Biochemist: The target is the UPF0102 protein Clole_2293 from Eubacteriales: MSFTPKREGISNKRLLGTQYELLAIAYLEAKHYTILEHSYRCRFGEIDIIAKDDEYIVFVEVKYRKRVDYGYPREAVDYKKRQHILRTAMYYLRTKIGYEVASRFDVIEILETSITHLEAAF

The starting nanobody, numbered sequentially along its chain, is: QLQLVESGGGLVQPGGSLRLSCAASGFTFSESVMAWVRQPHGKGLEYIATIINDGSLKYYSDSVKGRFTISRDNAKNTLYLQMNSLKPEDTAMYYCARLVKEPRGLKRYKGQGTQVTVSS

Co-folded model of the target and the binder:
């Protein structure tokens, strides 16, 4: 008789989130982005990846979909989450950058073996 | 002590196939994100395939998608790259890599590489 410990299930969920982030980071570095931060968090929210693409500071949200979700509208970053990301990005720009710089907000969507990179998605 | 040992490279004609292997030791392979990267002579590194710990998600660059297959055997601590329909532009040094999160991005632990040459 065998069983899977409850702790293992929680660890798998966290580990899977890390795996998606690593895939997205590898994708961005293959496109010659410089990764500045990942899993950035402050009191206003969190941002999955912060990168630099030429003159732009790029704030990236990583989304993943299973194949069974195919056919649903692209799961957009809803208004409330967008506001949290915007506030977190402004805090980052003020505290870590400290000068006026071009920026944009991208989404990386992962579906099995496919990555879709939506530049300036919001 | 982390070690990655690639093998299976060689000379092959266009349209041919090769299977690369990477023996891993010194880290928990079954929990690691692994990748194959390549470096054509005189050029930079190119990520070509990435696979998560349990193999359920894989990424392929456009240059190899549909022709190459990344896979892993966690019981044997081995990473594989099946390369089909090889072209002269696939000629490169191929590296097995372990990807690790760092505070400012990725750290890549690469092996010594194995040469793949596709020529008539």
């Amino acid at each position: 008789m065998s069983f899977t410990p409850k702790r293992e299930g929680i660890s798998n969920k966290r580990l899977l989130g890390t795996q998606y982030e690593l895939l997205a980071i590898a994708y961005l570095e293959a496109k010659h982005y410089t990764i500045l931060e990942h899993s950035y968090r402050c009191r206003f929210g969190e941002i999955d990846i912060i990168a630099k693409d030429d003159e732009y500071i790029v704030f990236v949200e990583v989304k993943y979909r299973k194949r069974v979700d195919y056919g649903y509208p692209r799961e957009a970053v809803d208004y409330k989450k967008r506001q949290h990301i915007l506030r977190t990005a402004m805090y980052y720009l003020r505290t870590k950058i400290g000068y006026e710089v071009a920026s944009r907000f991208d989404v990386i969507e992962i579906l099995e073996t496919s990555i879709t990179h939506l530049e300036a998605a919001f | 002590q982390l070690q990655l040992v690639e093998s299976g490279g060689g000379l092959v004609q266009p349209g041919g196939s090769l299977r690369l292997s990477c023996a891993a030791s010194g880290f928990t392979f079954s929990e690691s994100v692994m990748a194959w990267v390549r470096q054509p002579h005189g050029k930079g590194l190119e990520y070509i395939a990435t696979i998560i710990n349990d193999g359920s998600l894989k990424y392929y660059s456009d240059s190899v998608k549909g022709r190459f297959t990344i896979s892993r055997d966690n019981a044997k601590n081995t990473l594989y790259l099946q390369m089909n329909s090889l072209k002269p532009e696939d000629t490169a040094m191929y590296y097995c890599a372990r990807l690790v999160k760092e505070p400012r991005g990725l750290k890549r632990y690469k092996g010594q590489g194995t040469q793949v040459t596709v020529s008539s």

Structural biologist: All structures and binding effects here are predictions from modelled interfaces, not measurements.

Biochemist: The first round is Gly105→Asp in the binder. What happens?

Structural biologist: The glycine only grazes the target's Ile35 and His38. With aspartate, the design is predicted to bind better and becomes the parent for the next replacement. Asp105 makes a backbone hydrogen bond to His38, so it may help by settling the binder's loop against that strand, rather than through its charge.

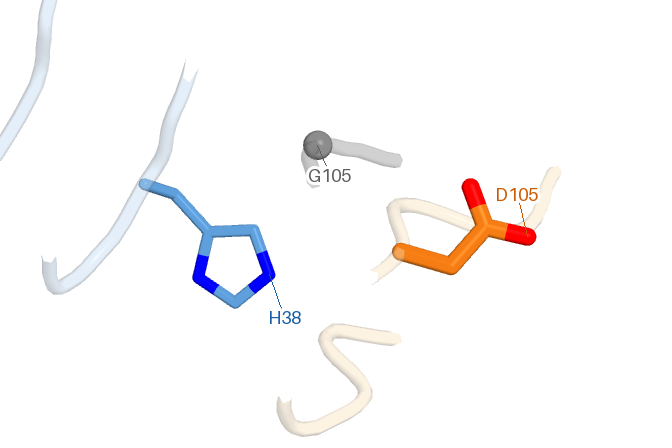
Gly105→Asp beside target His38, with the old binder laid onto the new pose, the old residue gray, the new one orange and the target blue. These views use one predicted model apiece and draw its polar contacts as dashes; the text goes by what most predictions agree on, which may be fewer bonds.

Biochemist: What about Val33→Gln?

Structural biologist: Val33 rests against Gln19 and Leu22 on a target helix. The variant ranks worse than the parent. Its pose is too uncertain to read contacts from, though a longer, polar side chain may fit poorly beside that leucine.

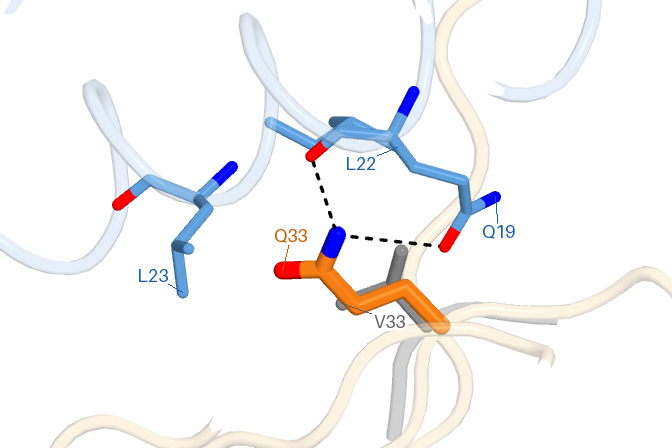
Val33→Gln with target Gln19, Leu22 and Leu23.

Biochemist: How does Thr50→Leu fare?

Structural biologist: Thr50 touches Leu23 and Ala26 on the same target helix, and the modelled interface deteriorates when it is replaced. Leucine keeps those partners, but the binder's Ile52 loses contact with Leu23. The extra bulk probably displaces a useful neighbor.

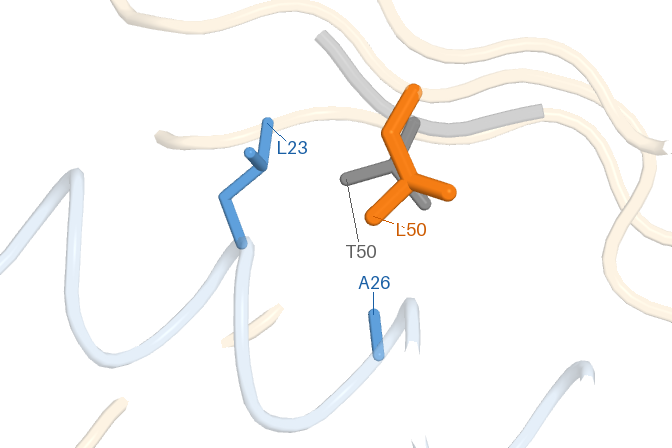
Thr50→Leu with target Leu23 and Ala26.

Biochemist: And Val33→Phe together with Lys101→Leu?

Structural biologist: Val33 meets the target's Gln19 and Leu22, while Lys101 forms a salt bridge with its Glu21 and lies against Leu22 and His38. The pair scores far below the parent. No reliable pose emerges. An aromatic ring could crowd the helix, but this round alone cannot assign the blame.

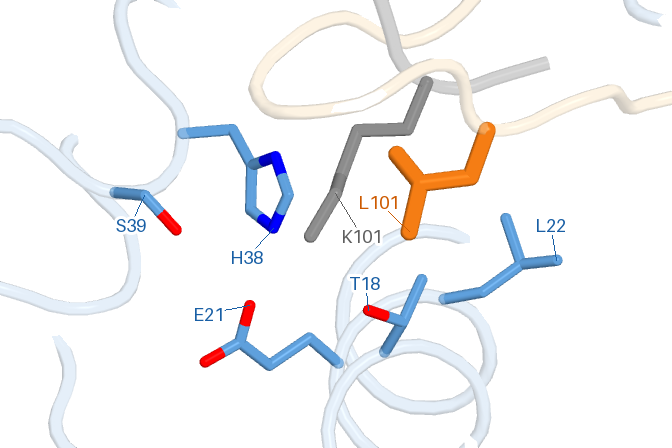
Lys101→Leu from the paired replacement, with target Thr18, Glu21, Leu22, His38 and Ser39.

Biochemist: What does Lys101→Leu do alone?

Structural biologist: It removes the same lysine and its salt bridge to target Glu21, yet ranks about level with the parent, which keeps Lys101. Leucine nestles against the target's Thr18, Glu21, Leu22 and His38, so nonpolar contact may make up for the missing charge. That points to Phe33, alone or in combination, as the trouble in the previous round.

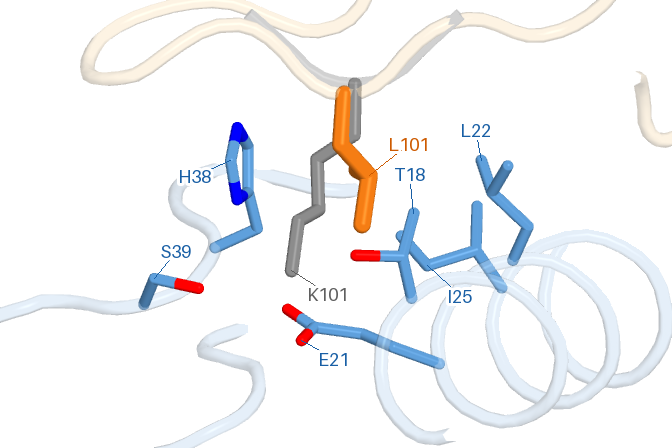
Lys101→Leu alone, with target Thr18, Glu21, Leu22, Ile25 and His38.

Biochemist: Next is Leu106→Met. Where does that sit?

Structural biologist: Leu106 lies in the binder's long third loop, against target Ile25. The methionine version is predicted to bind worse. It retains Ile25, reaches the target's Leu22 and adds a backbone hydrogen bond to His38, so the contacts do not explain the loss. One possibility is the cost of holding a more flexible side chain in place.

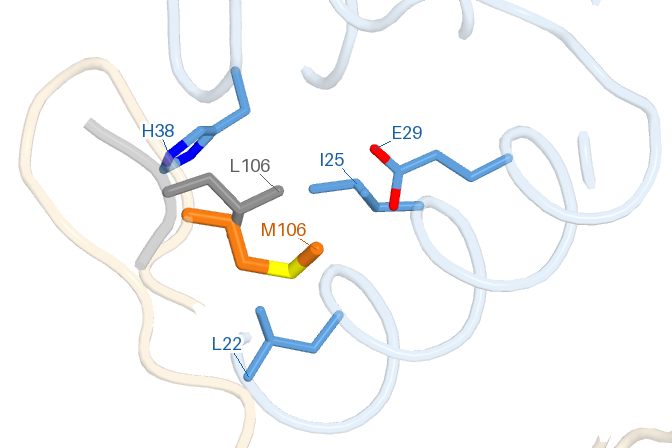
Leu106→Met with target Leu22, Ile25, Glu29 and His38.

Biochemist: What comes of Leu99→Phe?

Structural biologist: Leu99 leans on the target's Leu22. Phenylalanine scores below the parent, and the complex cannot be placed with confidence. A broad, rigid ring may need more room than this spot offers.

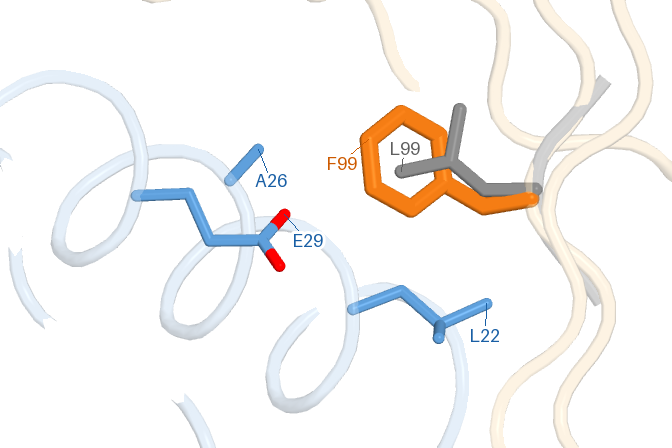
Leu99→Phe with target Leu22, Ala26 and Glu29.

Biochemist: And Arg108→Ser?

Structural biologist: Arg108 forms a salt bridge with target Glu29. The replacement ranks worse. Serine finds no lasting partner, and other contacts go too: binder Tyr59 with target Ala30, binder Leu106 with target Ile25, and the backbone bond from Asp105 to target His38. The long, positive side chain seems to help position the binder well beyond its own contact.

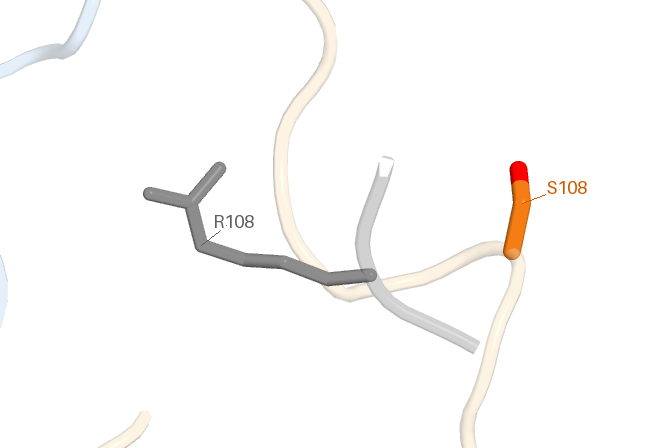
Arg108→Ser, with the old binder laid onto the new pose and no target residue near enough to draw.

Biochemist: So the parent still carries only Asp105 as a change. How does Leu106→Ile compare?

Structural biologist: Leucine's partner is again target Ile25. The modelled interface improves, and Ile106 joins Asp105 in the parent. Isoleucine spans the target's Leu22, Ile25 and His38, linking helix and strand. Methionine reaches those residues too, so reach alone is unlikely to be the reason. Branching close to the backbone may give isoleucine a firmer, better-matched shape.

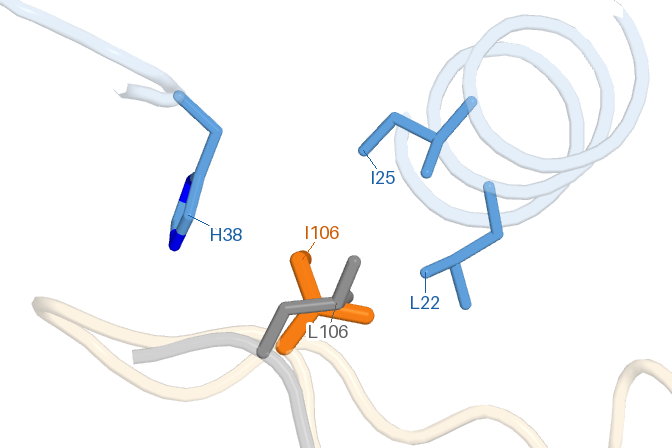
Leu106→Ile with target Leu22, Ile25 and His38.

Biochemist: What happens with Pro103→Gly, in the same loop?

Structural biologist: The proline hardly brushes target His38. With glycine, the design is predicted to bind worse. Gly103 has no stable contact of its own. The binder's Arg104 gains a backbone hydrogen bond to His38, but its Glu102 loses one, and its Leu99 comes away from target Leu22. Proline probably serves as a brace, restricting a loop that glycine lets shift.

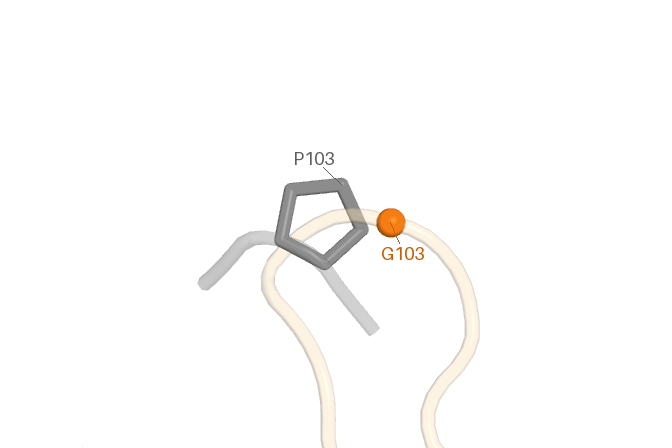
Pro103→Gly, with no target residue close enough to show.

Biochemist: How does Lys101→Leu behave now that Ile106 is present?

Structural biologist: Here the lysine lies along the target's Thr18, Leu22 and His38, pairs with Glu21 and hydrogen-bonds to Ser39. The ranking is again essentially unchanged, and lysine stays. Leucine contacts Thr18, Glu21, Leu22 and His38, while binder Ile106 trades target Leu22 for Ile35. In both backgrounds, covering this patch with hydrocarbon appears to serve as well as pairing charges.

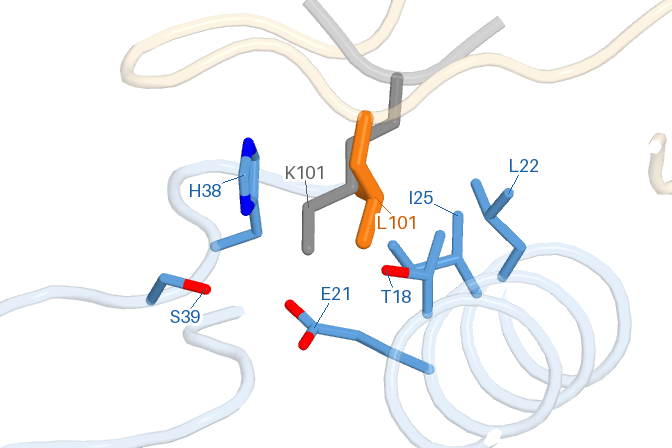
Lys101→Leu in the Ile106 background, with target Thr18, Glu21, Leu22, His38 and Ser39.

Biochemist: What about Leu57→Ala with Arg104→Lys?

Structural biologist: Leu57 touches the target's Tyr20, Leu23, Ile110 and Thr113, and Arg104 sits near target Lys96, another positive charge. This design ranks far better, and both replacements pass into the parent.

Ala57 fits against target Tyr20 and Glu112. Next to it, binder Lys58 gains a backbone-to-backbone hydrogen bond with Glu112 and contact with Thr113, while binder Ile52 now reaches Tyr20. Lys104 merely skims target His38. The smaller residue at 57 may let the backbones approach, and the change at 104 may ease repulsion, although lysine is also positive. Since they arrive together, neither can take the credit alone.

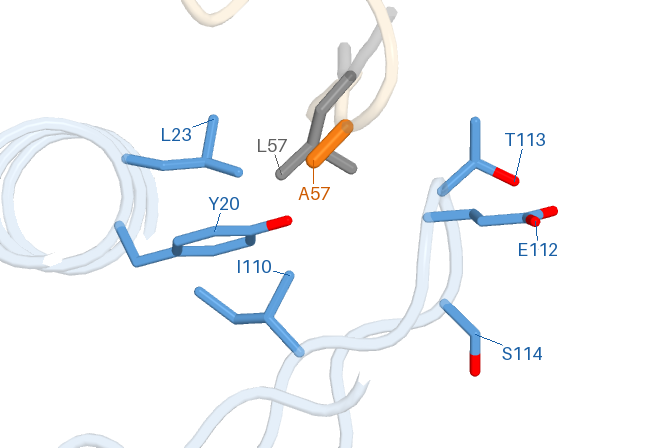
Leu57→Ala with target Tyr20, Leu23, Ile110, Glu112 and Thr113.

Biochemist: The next round combines Val33→Thr and Tyr59→Val. What is the result?

Structural biologist: Val33 still sits on target Gln19 and Leu22, and Tyr59 stretches across the target's Leu23, Tyr27, Ala30 and Ile115. The combination scores below the parent. Thr33 keeps Leu22 and hydrogen-bonds to Gln19, but Val59 falls short of Ala30, and binder Asp62 loses its salt bridge to target Lys31. Losing the ring's broad coverage is a plausible cause, though a cost from the more polar threonine cannot be excluded.

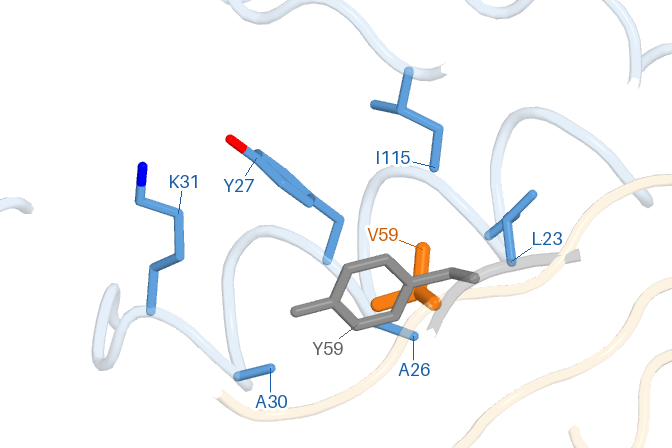
Tyr59→Val with target Leu23, Tyr27, Ala30, Lys31 and Ile115.

Biochemist: And Ile52→Asn with Lys104→His?

Structural biologist: Ile52 is tucked against the target's Gln19, Tyr20 and Leu23, whereas Lys104 scarcely reaches its His38. The modelled interface deteriorates sharply. Asn52 holds only Gln19, and His104 is as peripheral as the lysine. The binder's Ala57, Tyr59 and Asp62 also lose target Tyr20, Leu23 and Lys31, respectively. That pattern suggests a polar residue at 52 unsettles a hydrophobic cluster, but the replacements are not separated.

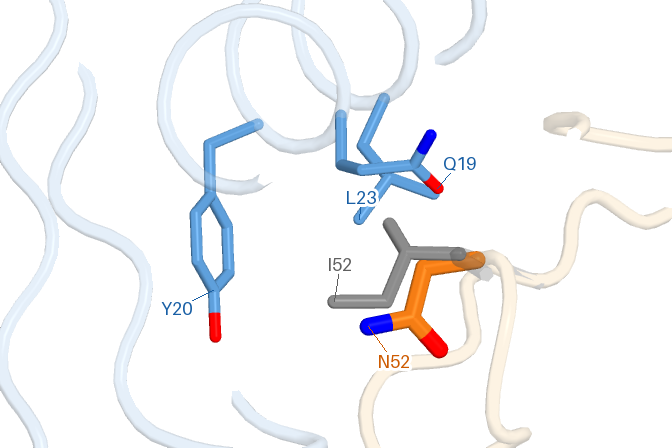
Ile52→Asn with target Gln19, Tyr20 and Leu23.

Biochemist: How about Ser32→Asn?

Structural biologist: Ser32 makes only glancing contact with target Gln19. Predicted binding is about the same, so the parent stands. Asparagine is just as marginal, presumably because this position lies at the rim of the interface.

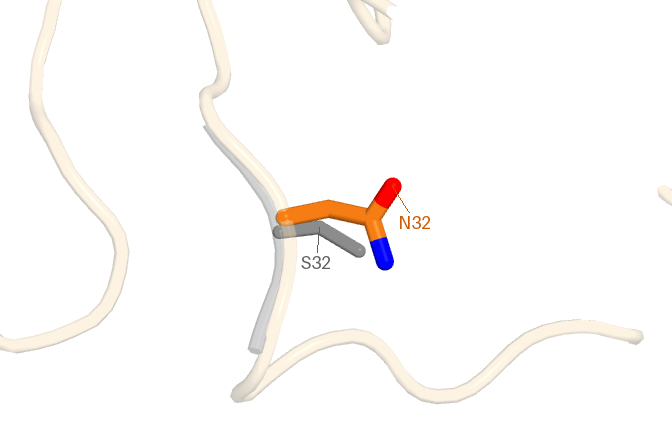
Ser32→Asn, with no target residue within drawing distance.

Biochemist: What does Ala57→Trp do?

Structural biologist: Ala57 touches target Tyr20 and Glu112. With tryptophan, the design is predicted to bind far worse. The new residue spreads over the target's Tyr20 and Ile110 through Thr113, hydrogen-bonding to Tyr20 and the Glu112 backbone. However, binder Lys58 loses its backbone pairing with Glu112 and its contact with Thr113, and binder Tyr59 leaves target Leu23. That pairing is also absent with leucine at 57, so bulk here probably holds the chains apart, whatever contacts it adds.

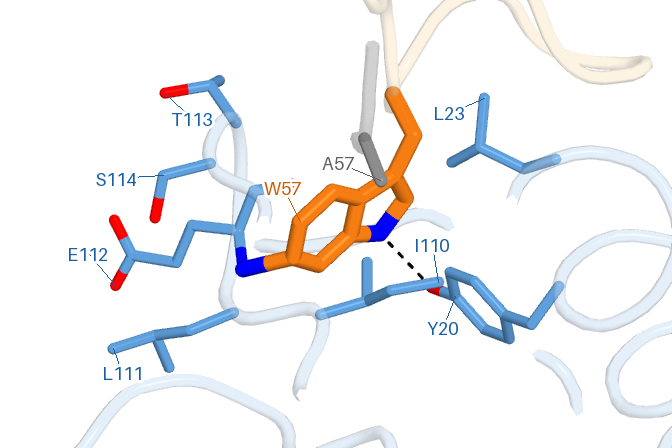
Ala57→Trp with target Tyr20, Leu23 and Ile110 through Ser114.

Biochemist: Which design comes out best overall?

Structural biologist: The one carrying Leu57→Ala, Arg104→Lys, Gly105→Asp and Leu106→Ile. It ranks far better than the start and has a confidently modelled interface: QLQLVESGGGLVQPGGSLRLSCAASGFTFSESVMAWVRQPHGKGLEYIATIINDGSAKYYSDSVKGRFTISRDNAKNTLYLQMNSLKPEDTAMYYCARLVKEPKDIKRYKGQGTQVTVSS

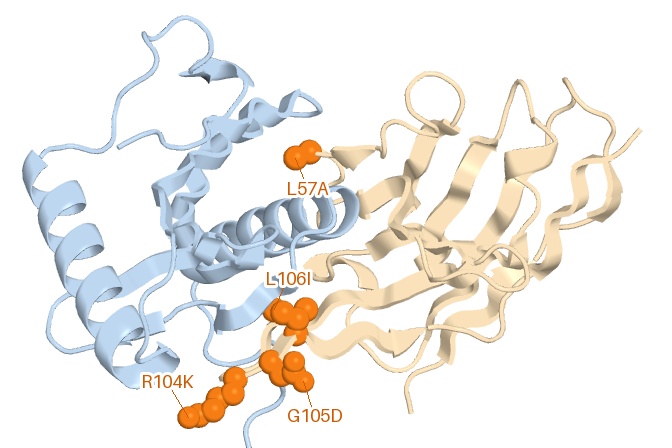
The final complex, with the target pale blue, the binder pale orange and the side chains that differ from the start as orange spheres.

Biochemist: So what does this target want from a binder?

Structural biologist: The predictions favor closely fitted, largely nonpolar cover for the target helix around Leu22 and Leu23. In the binder, that means compact Val33 and Thr50, aliphatic Ile52 and Leu99, and aromatic Tyr59, though the evidence for 52 and 59 comes from paired replacements. They also favor a small residue at 57, which appears to let binder Lys58 pair its backbone with target Glu112.

In the binder's long loop, they favor Pro103 for shape, Glu102 and Asp105 making backbone bonds to target His38, branched Ile106 against target Ile25, and Arg108 opposite target Glu29. Binder position 101 accepts lysine or leucine, and 32 accepts serine or asparagine. The things to avoid are extra bulk at 33, 50, 57 or 99, added flexibility at 103 or 106, a short neutral residue at 108, and probably a polar residue at 52 or a small one at 59.